# Side-chain replacements in a nanobody against a ribosomal subunit interface protein

The starting design was a 125-residue nanobody, modelled against a ribosomal subunit interface protein from unclassified Candidatus Dependentiae. All structures and binding outcomes here were computed, not measured. Residues are numbered sequentially along each chain.

Target, possibly a single domain: MLRNVKISFHNMEHSEPMESHTIQKLEKISEFLKNEENLTPLFAEFWLKANKQHPHHEAEFHLKTPRFDLHAHDAGADMYIVIDNTIDKMVALIKKEKELRRDRSRRADTEKKKFNS

Starting design: QVQLQESGGGLVQAGGSLRLSCAASGRSISTKSVGWFRQAPGKEREFVAAISAGLGRTKYVDSVKGRFTISRDNSKNTVYLEMNSLKPEDTAVYYCGAPKYYSFLATEPEDYDYWGQGTQVTVSS

This is the structural model for those sequences.
């Protein structure tokens, strides 16, 4: 469950609409992850950074848990799309880490069953 | 910096109703989760209800489910706790709290950084 997520605005003024959008997206993934004890973060930060010279805005999501240290990034001309893509990338990274751990656990159990047969 | 002020407490007979308000000032709470807690004499502050910042999801302690309803009105920068079918066991000082950063439906007092001064609710048998 996501707790104490700091949302920071860099090279731009604070935007309550962008913060609300980010929070709504984060809440959707928090609901899917609420039963995952291994995803309780030690540190979570979401950075939004504007570029005043070019339509090249960035977002970064850093999620550090006891088991993961994950980092997602996106850039583009529309900050709302950049926010959405960054969060979707983080969801994909979390899912990948869960699949890798499940595969390791399944392999260990299969080897135990072979030795007992 | 956010300041929270509870109101709406009082003396009520068992079975009665009260609506508590948690009014925020200094900053908007539209992007903050808000929680209600209560503390009876000689007991620790316990979780009652929470409402999330984004989608308005809610969580309640089991003992108040079906009787209490938490809601928010961002245009008034206020969160409400509607309490129905009150029991003597609901007697306590009620506090609202908000975290410094985003948290989803936190139930522990340690997850909250800003607190109001509390409002007394007394339910007579």
């Amino acid at each position: 469950m996501l707790r104490n997520v700091k949302i920071s605005f860099h090279n731009m003024e604070h935007s309550e609409p962008m913060e609300s959008h980010t929070i709504q997206k984060l809440e959707k993934i928090s609901e899917f992850l609420k039963n995952e004890e291994n995803l309780t973060p030690l540190f979570a930060e979401f950075w939004l950074k504007a570029n005043k010279q070019h339509p090249h805005h960035e977002a970064e999501f850093h999620l550090k848990t006891p088991r993961f240290d994950l980092h997602a990034h996106d850039a583009g001309a529309d900050m709302y799309i950049v926010i959405d893509n960054t969060i979707d990338k983080m969801v994909a990274l979390i899912k990948k880490e869960k699949e890798l751990r499940r595969d390791r656990s399944r392999r260990a159990d299969t080897e135990k069953k072979k030795f007992n047969s | 910096q956010v300041q929270l002020q509870e109101s709406g407490g009082g003396l009520v007979q068992a079975g009665g109703s009260l609506r508590l308000s948690c009014a925020a000032s200094g900053r908007s709470i539209s992007t903050k989760s808000v929680g209600w807690f209560r503390q009876a004499p000689g007991k620790e502050r316990e979780f009652v209800a929470a409402i999330s910042a984004g989608l308005g999801r809610t969580k309640y302690v089991d003992s108040v489910k079906g009787r209490f309803t938490i809601s928010r009105d961002n245009s008034k920068n206020t969160v409400y706790l509607e309490m129905n079918s009150l029991k003597p066991e609901d007697t306590a000082v009620y506090y609202c709290g908000a975290p410094k950063y985003y948290s989803f439906l936190a139930t522990e007092p340690e997850d909250y950084d800003y607190w109001g001064q509390g409002t007394q609710v007394t339910v007579s048998s």

The binder's CDR1 and CDR2 loops lay against a target helix. CDR1 hydrogen-bonded to target E16, CDR2 clustered around target E27, and binder R57 formed a salt bridge with target E31. In CDR3, Y102 and F104 paired their backbones with the target's N-terminal segment while their rings reached the helix. Each trial modified the template, meaning the best design up to that point.

## Trial 1: Y101→K and Y102→R

Per the model, Y101→K with Y102→R probably impaired recognition of the target severely. No reliable pose emerged. Y101 had rested on target N4 and K6, and Y102 on target V5, I23 and E27. Flexible, charged chains presumably substituted poorly for the rings, and the template was kept.

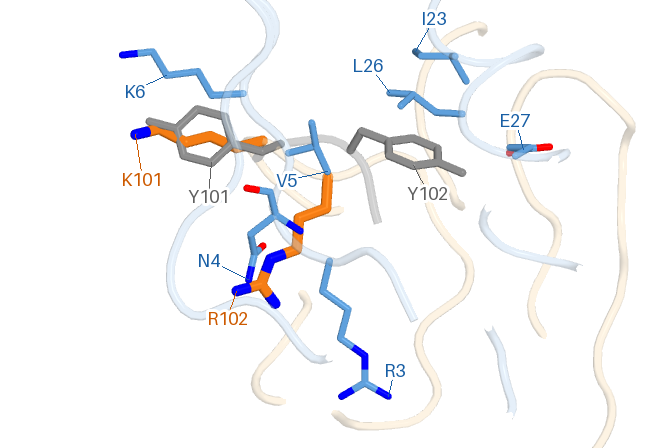
Y101→K and Y102→R laid onto the earlier pose near target N4, V5, K6 and E27, with old side chains gray, new ones orange and target residues blue. Dashes in these pictures mark polar contacts in a single prediction; the text counts only contacts that most of the models share.

## Trial 2: G54→V and A106→P

Carrying G54→V and A106→P, the binder was predicted to bind better and became the template. In CDR2, valine preserved glycine's backbone hydrogen bond to target E27 and added packing against target I23 and Q24. Position 106 made no consistent contact before or after. The added nonpolar surface offered a plausible explanation, although the two replacements were not separated.

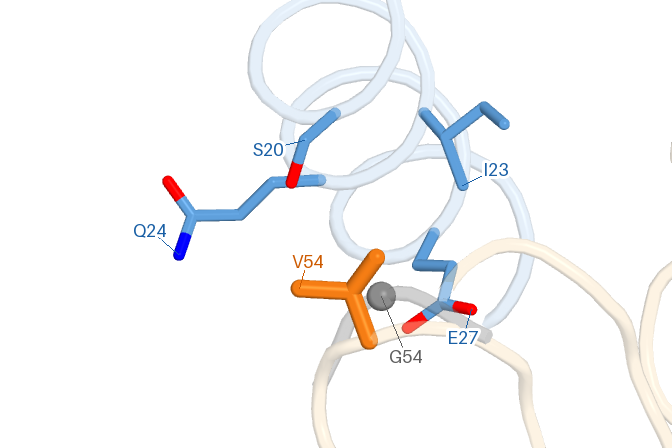
G54→V beside target S20, I23, Q24 and E27.

## Trial 3: A53→P

A53→P appeared beneficial to predicted binding and was carried forward. Proline, which has no backbone NH, gave up alanine's hydrogen bond to target E27 and took over from binder V54 in contacting target I23. Its ring may have stiffened CDR2 in a suitable shape.

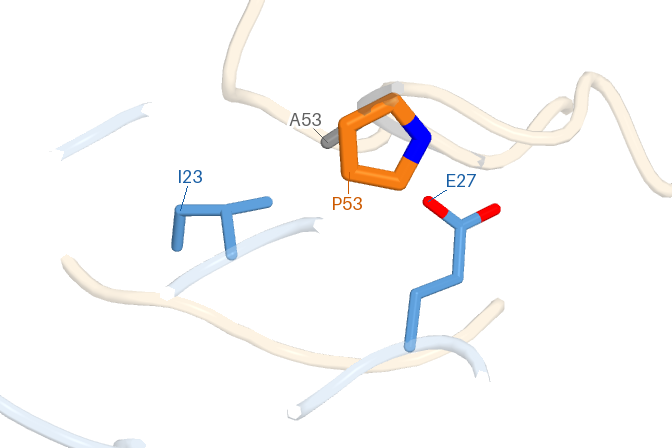
A53→P beside target I23 and E27.

## Trial 4: R57→N

Following R57→N, predicted binding was essentially unaltered, so the template stood. Arginine had both leaned on target E31 and paired with its charge, whereas asparagine only grazed target E27 and E31. The salt bridge therefore seemed dispensable, as exposed ion pairs often are.

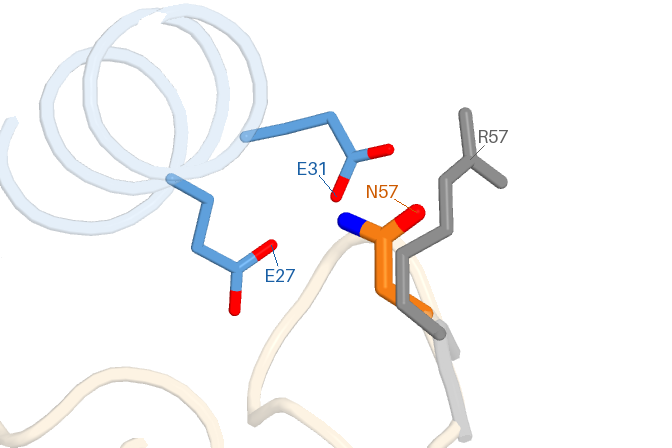
R57→N beside target E27 and E31.

## Trial 5: S103→T

Per the model, S103→T probably left recognition intact, and it was not adopted. Both residues touched target R3 and hydrogen-bonded to the backbone of target N4. Threonine retained the hydroxyl, and its extra methyl group evidently added little.

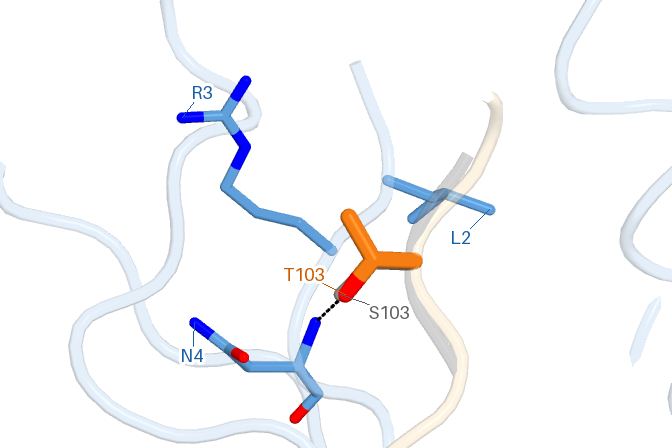
S103→T beside target L2, R3 and N4.

## Trial 6: P53→A, K100→E and P106→A

Carrying P53→A, K100→E and P106→A, the binder was predicted to bind worse than the template, which was retained. A53 regained its bond to target E27 but lost proline's contact with target I23. Position 100 stayed clear of the target, and A106 only brushed target R3. The decline agreed with trial 3, though any of the three replacements could have contributed.

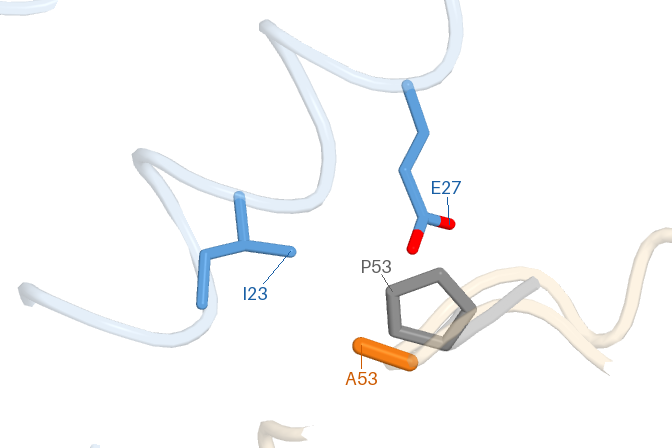
P53→A beside target I23 and E27.

## Trial 7: S52→T, G56→R and R57→I

The combination of S52→T, G56→R and R57→I appeared beneficial in the model and became the template. T52 preserved serine's hydrogen bond and packing with target E27, which position 56 still scarcely reached. I57 lay against target E31 without a salt bridge. Nearby, binder V54 replaced P53 against target I23, and binder L55 gained contact with target Q24. CDR2 may have settled more snugly, but no single replacement could be credited.

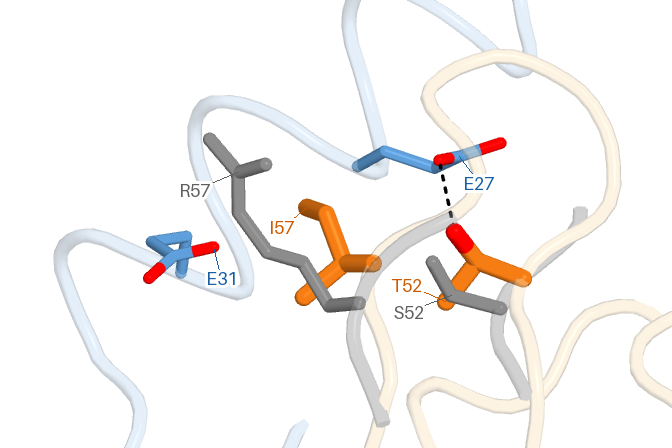
R57→I and S52→T beside target E27 and E31.

## Trial 8: L55→F

Following L55→F, predicted binding was reduced, and leucine was kept. Leucine had spanned target Q24, E27 and K28. Phenylalanine held the last two but lost Q24, while binder V54 lost target I23. The rigid ring probably fitted this helical surface less well than a branched chain.

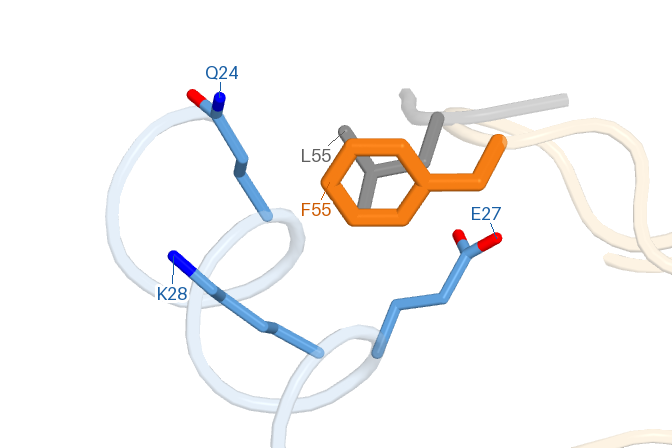
L55→F beside target Q24, E27 and K28.

## Trial 9: Y101→Q, Y102→I and L105→I

Per the model, Y101→Q, Y102→I and L105→I together probably impaired recognition severely, and they were discarded. The variant could not be placed with confidence. In the template, Y102 touched target L2, V5, I23, L26 and E27, and hydrogen-bonded to target S30 and the helix backbone. Isoleucine had neither that reach nor a hydroxyl. Losing the tyrosines seemed a likelier cause than changing L105, which only skimmed target M1.

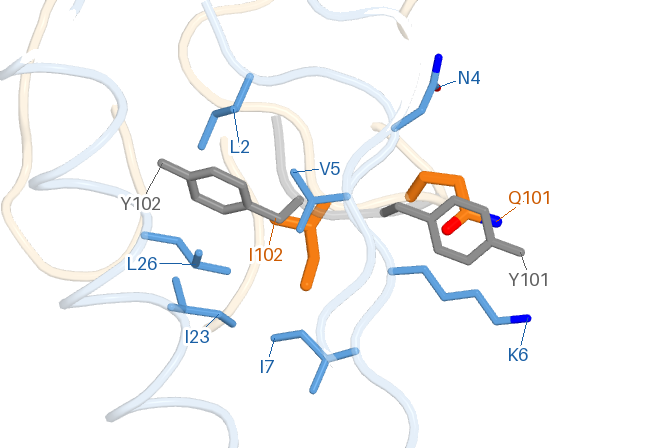
Y102→I and Y101→Q near target V5, K6, I23 and L26.

## Trial 10: D111→S

Carrying D111→S, the binder was expected to bind like the template, which remained in place. The CDR3 salt bridge to target R3 became a hydrogen bond, while binder E108 formed a new salt bridge with that arginine. The neighbouring acid may have compensated.

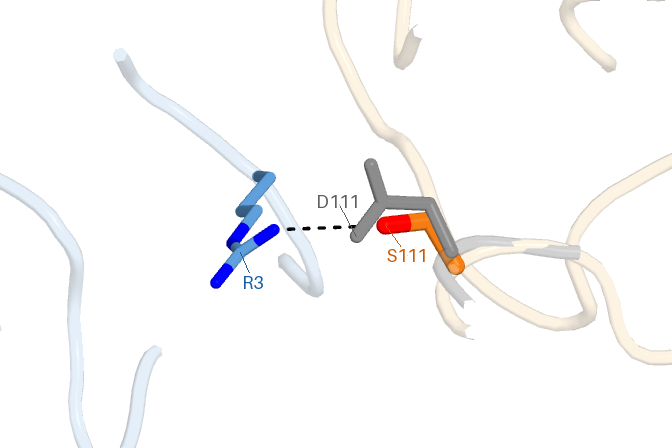
D111→S beside target R3.

## Trial 11: F104→S and L105→I

F104→S with L105→I appeared strongly detrimental to predicted binding, and neither was kept. Serine preserved the backbone pairing with target L2 but lost the ring's packing on target M1, S30 and E31. Position 105 remained peripheral. Binder Y102 also lost its hydrogen bonds to the helix, suggesting that F104 had helped to seat it.

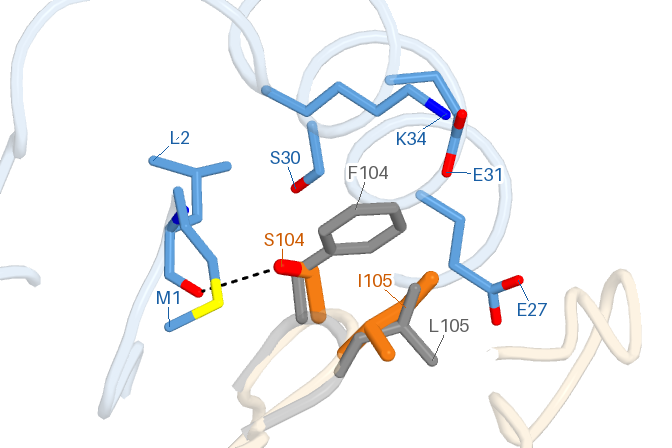
F104→S and L105→I near target M1, L2, S30 and E31.

## Trial 12: Y102→R and F104→N

Following Y102→R and F104→N, predicted binding was greatly reduced, and the template stood. No dependable pose was found. Both rings that had bridged the target's N-terminal segment and helix were gone, and polar replacements were presumably ill suited to covering target M1, V5 and I23.

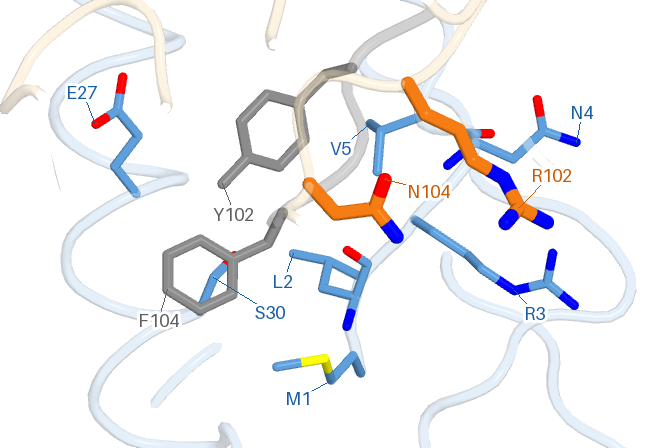
Y102→R and F104→N laid onto the earlier pose near target M1, V5, E27 and S30.

## Trial 13: Y101→T

Per the model, Y101→T probably impaired recognition, so tyrosine stayed. Threonine still met target N4 and K6 but no longer V5, and a new hydrogen bond from binder S103 to target N4 did not make up the difference. The smaller side chain seemed to cover too little of this segment.

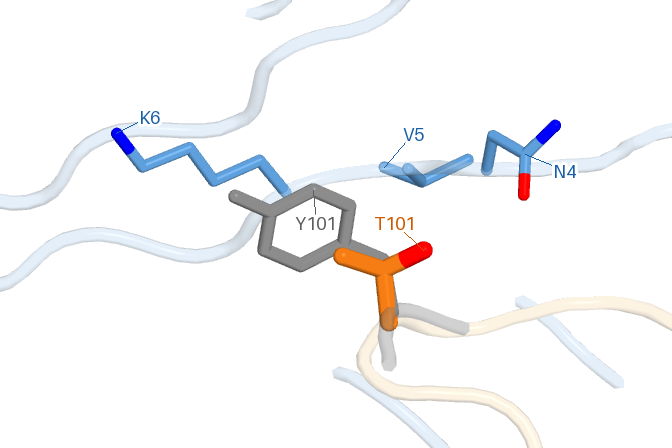
Y101→T beside target N4, V5 and K6.

## Trial 14: V54→A, I57→V and Y101→W

Carrying V54→A, I57→V and Y101→W, the binder was predicted to bind far worse, and the template was retained. A54 lost target I23, V57 all but withdrew from target E31, and W101, despite its size, lost target V5. Binder L55 and Y102 also shed contacts. Several packing losses may have accumulated.

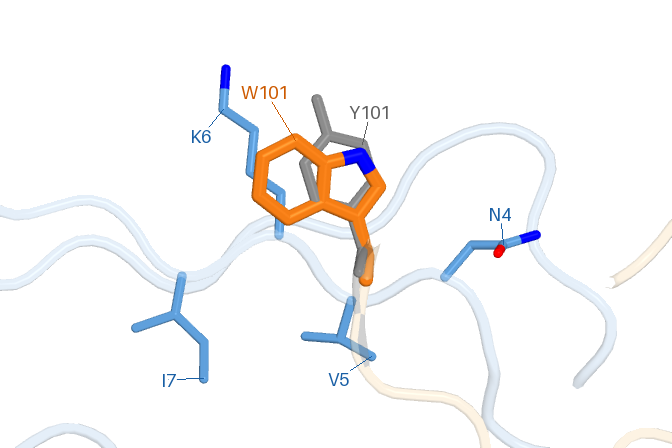
Y101→W beside target N4, V5, K6 and I7.

## Trial 15: V54→Y

V54→Y appeared detrimental in the model and was not adopted. Tyrosine maintained valine's contacts and added a hydrogen bond to target S20. However, binder T31 lost target E19, and binder L55 lost target Q24. The bulky ring may have gained its bond by displacing its neighbours.

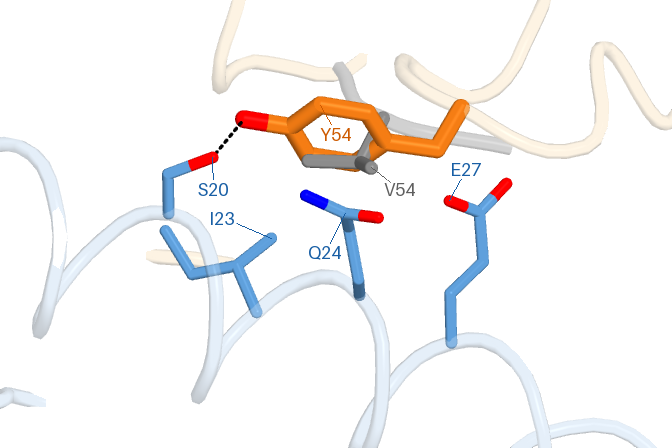
V54→Y beside target S20, I23, Q24 and E27.

## Trial 16: V54→G and I57→R

Following V54→G and I57→R, predicted binding fell sharply, leaving the template unchanged. Arginine restored the salt bridge to target E31, but glycine kept only the backbone bond to target E27, losing target I23 and Q24. Binder L55 and Y102 lost contacts too. Read alongside trials 2 and 4, this suggested that packing at 54 mattered more than charge at 57.

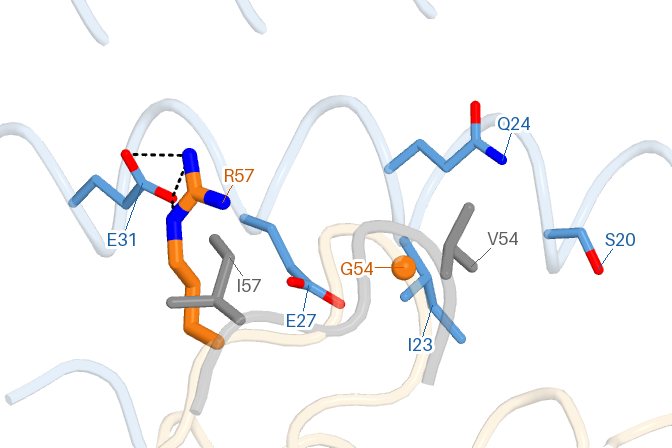
V54→G and I57→R near target I23, Q24, E27 and E31.

## The final design

The best design came from trial 7 and carried S52→T, A53→P, G54→V, G56→R, R57→I and A106→P. Its interface was modelled with confidence, and it was predicted to bind far better than the starting design.

Final design: QVQLQESGGGLVQAGGSLRLSCAASGRSISTKSVGWFRQAPGKEREFVAAITPVLRITKYVDSVKGRFTISRDNSKNTVYLEMNSLKPEDTAVYYCGAPKYYSFLPTEPEDYDYWGQGTQVTVSS

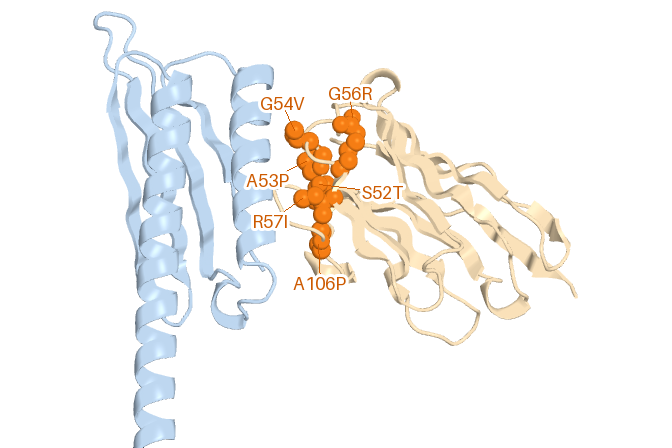
The final complex, with the target pale blue, the binder pale orange and side chains differing from the start as orange spheres.

## What the target asked of a binder

In CDR3, the predictions favored tyrosine at 101 over target N4 to K6, with Y102 and F104 bridging the N-terminal segment and the helix. Every variant lacking one of these rings fared worse, although only position 101 was changed alone.

In CDR2, they favored proline at 53 and medium-sized, branched nonpolar residues at 54 and 55, covering target I23, Q24 and K28 while their backbones bonded to target E27. Position 57 did not need a charge, 103 accepted either small hydroxyl residue, and 111 tolerated serine with E108 nearby.

The changes to avoid were aromatic rings at 54 or 55, polar or smaller substitutes for the CDR3 rings, and probably shrinking V54. A new hydrogen bond or salt bridge did not improve predicted binding in the variants that gave up V54 or Y101.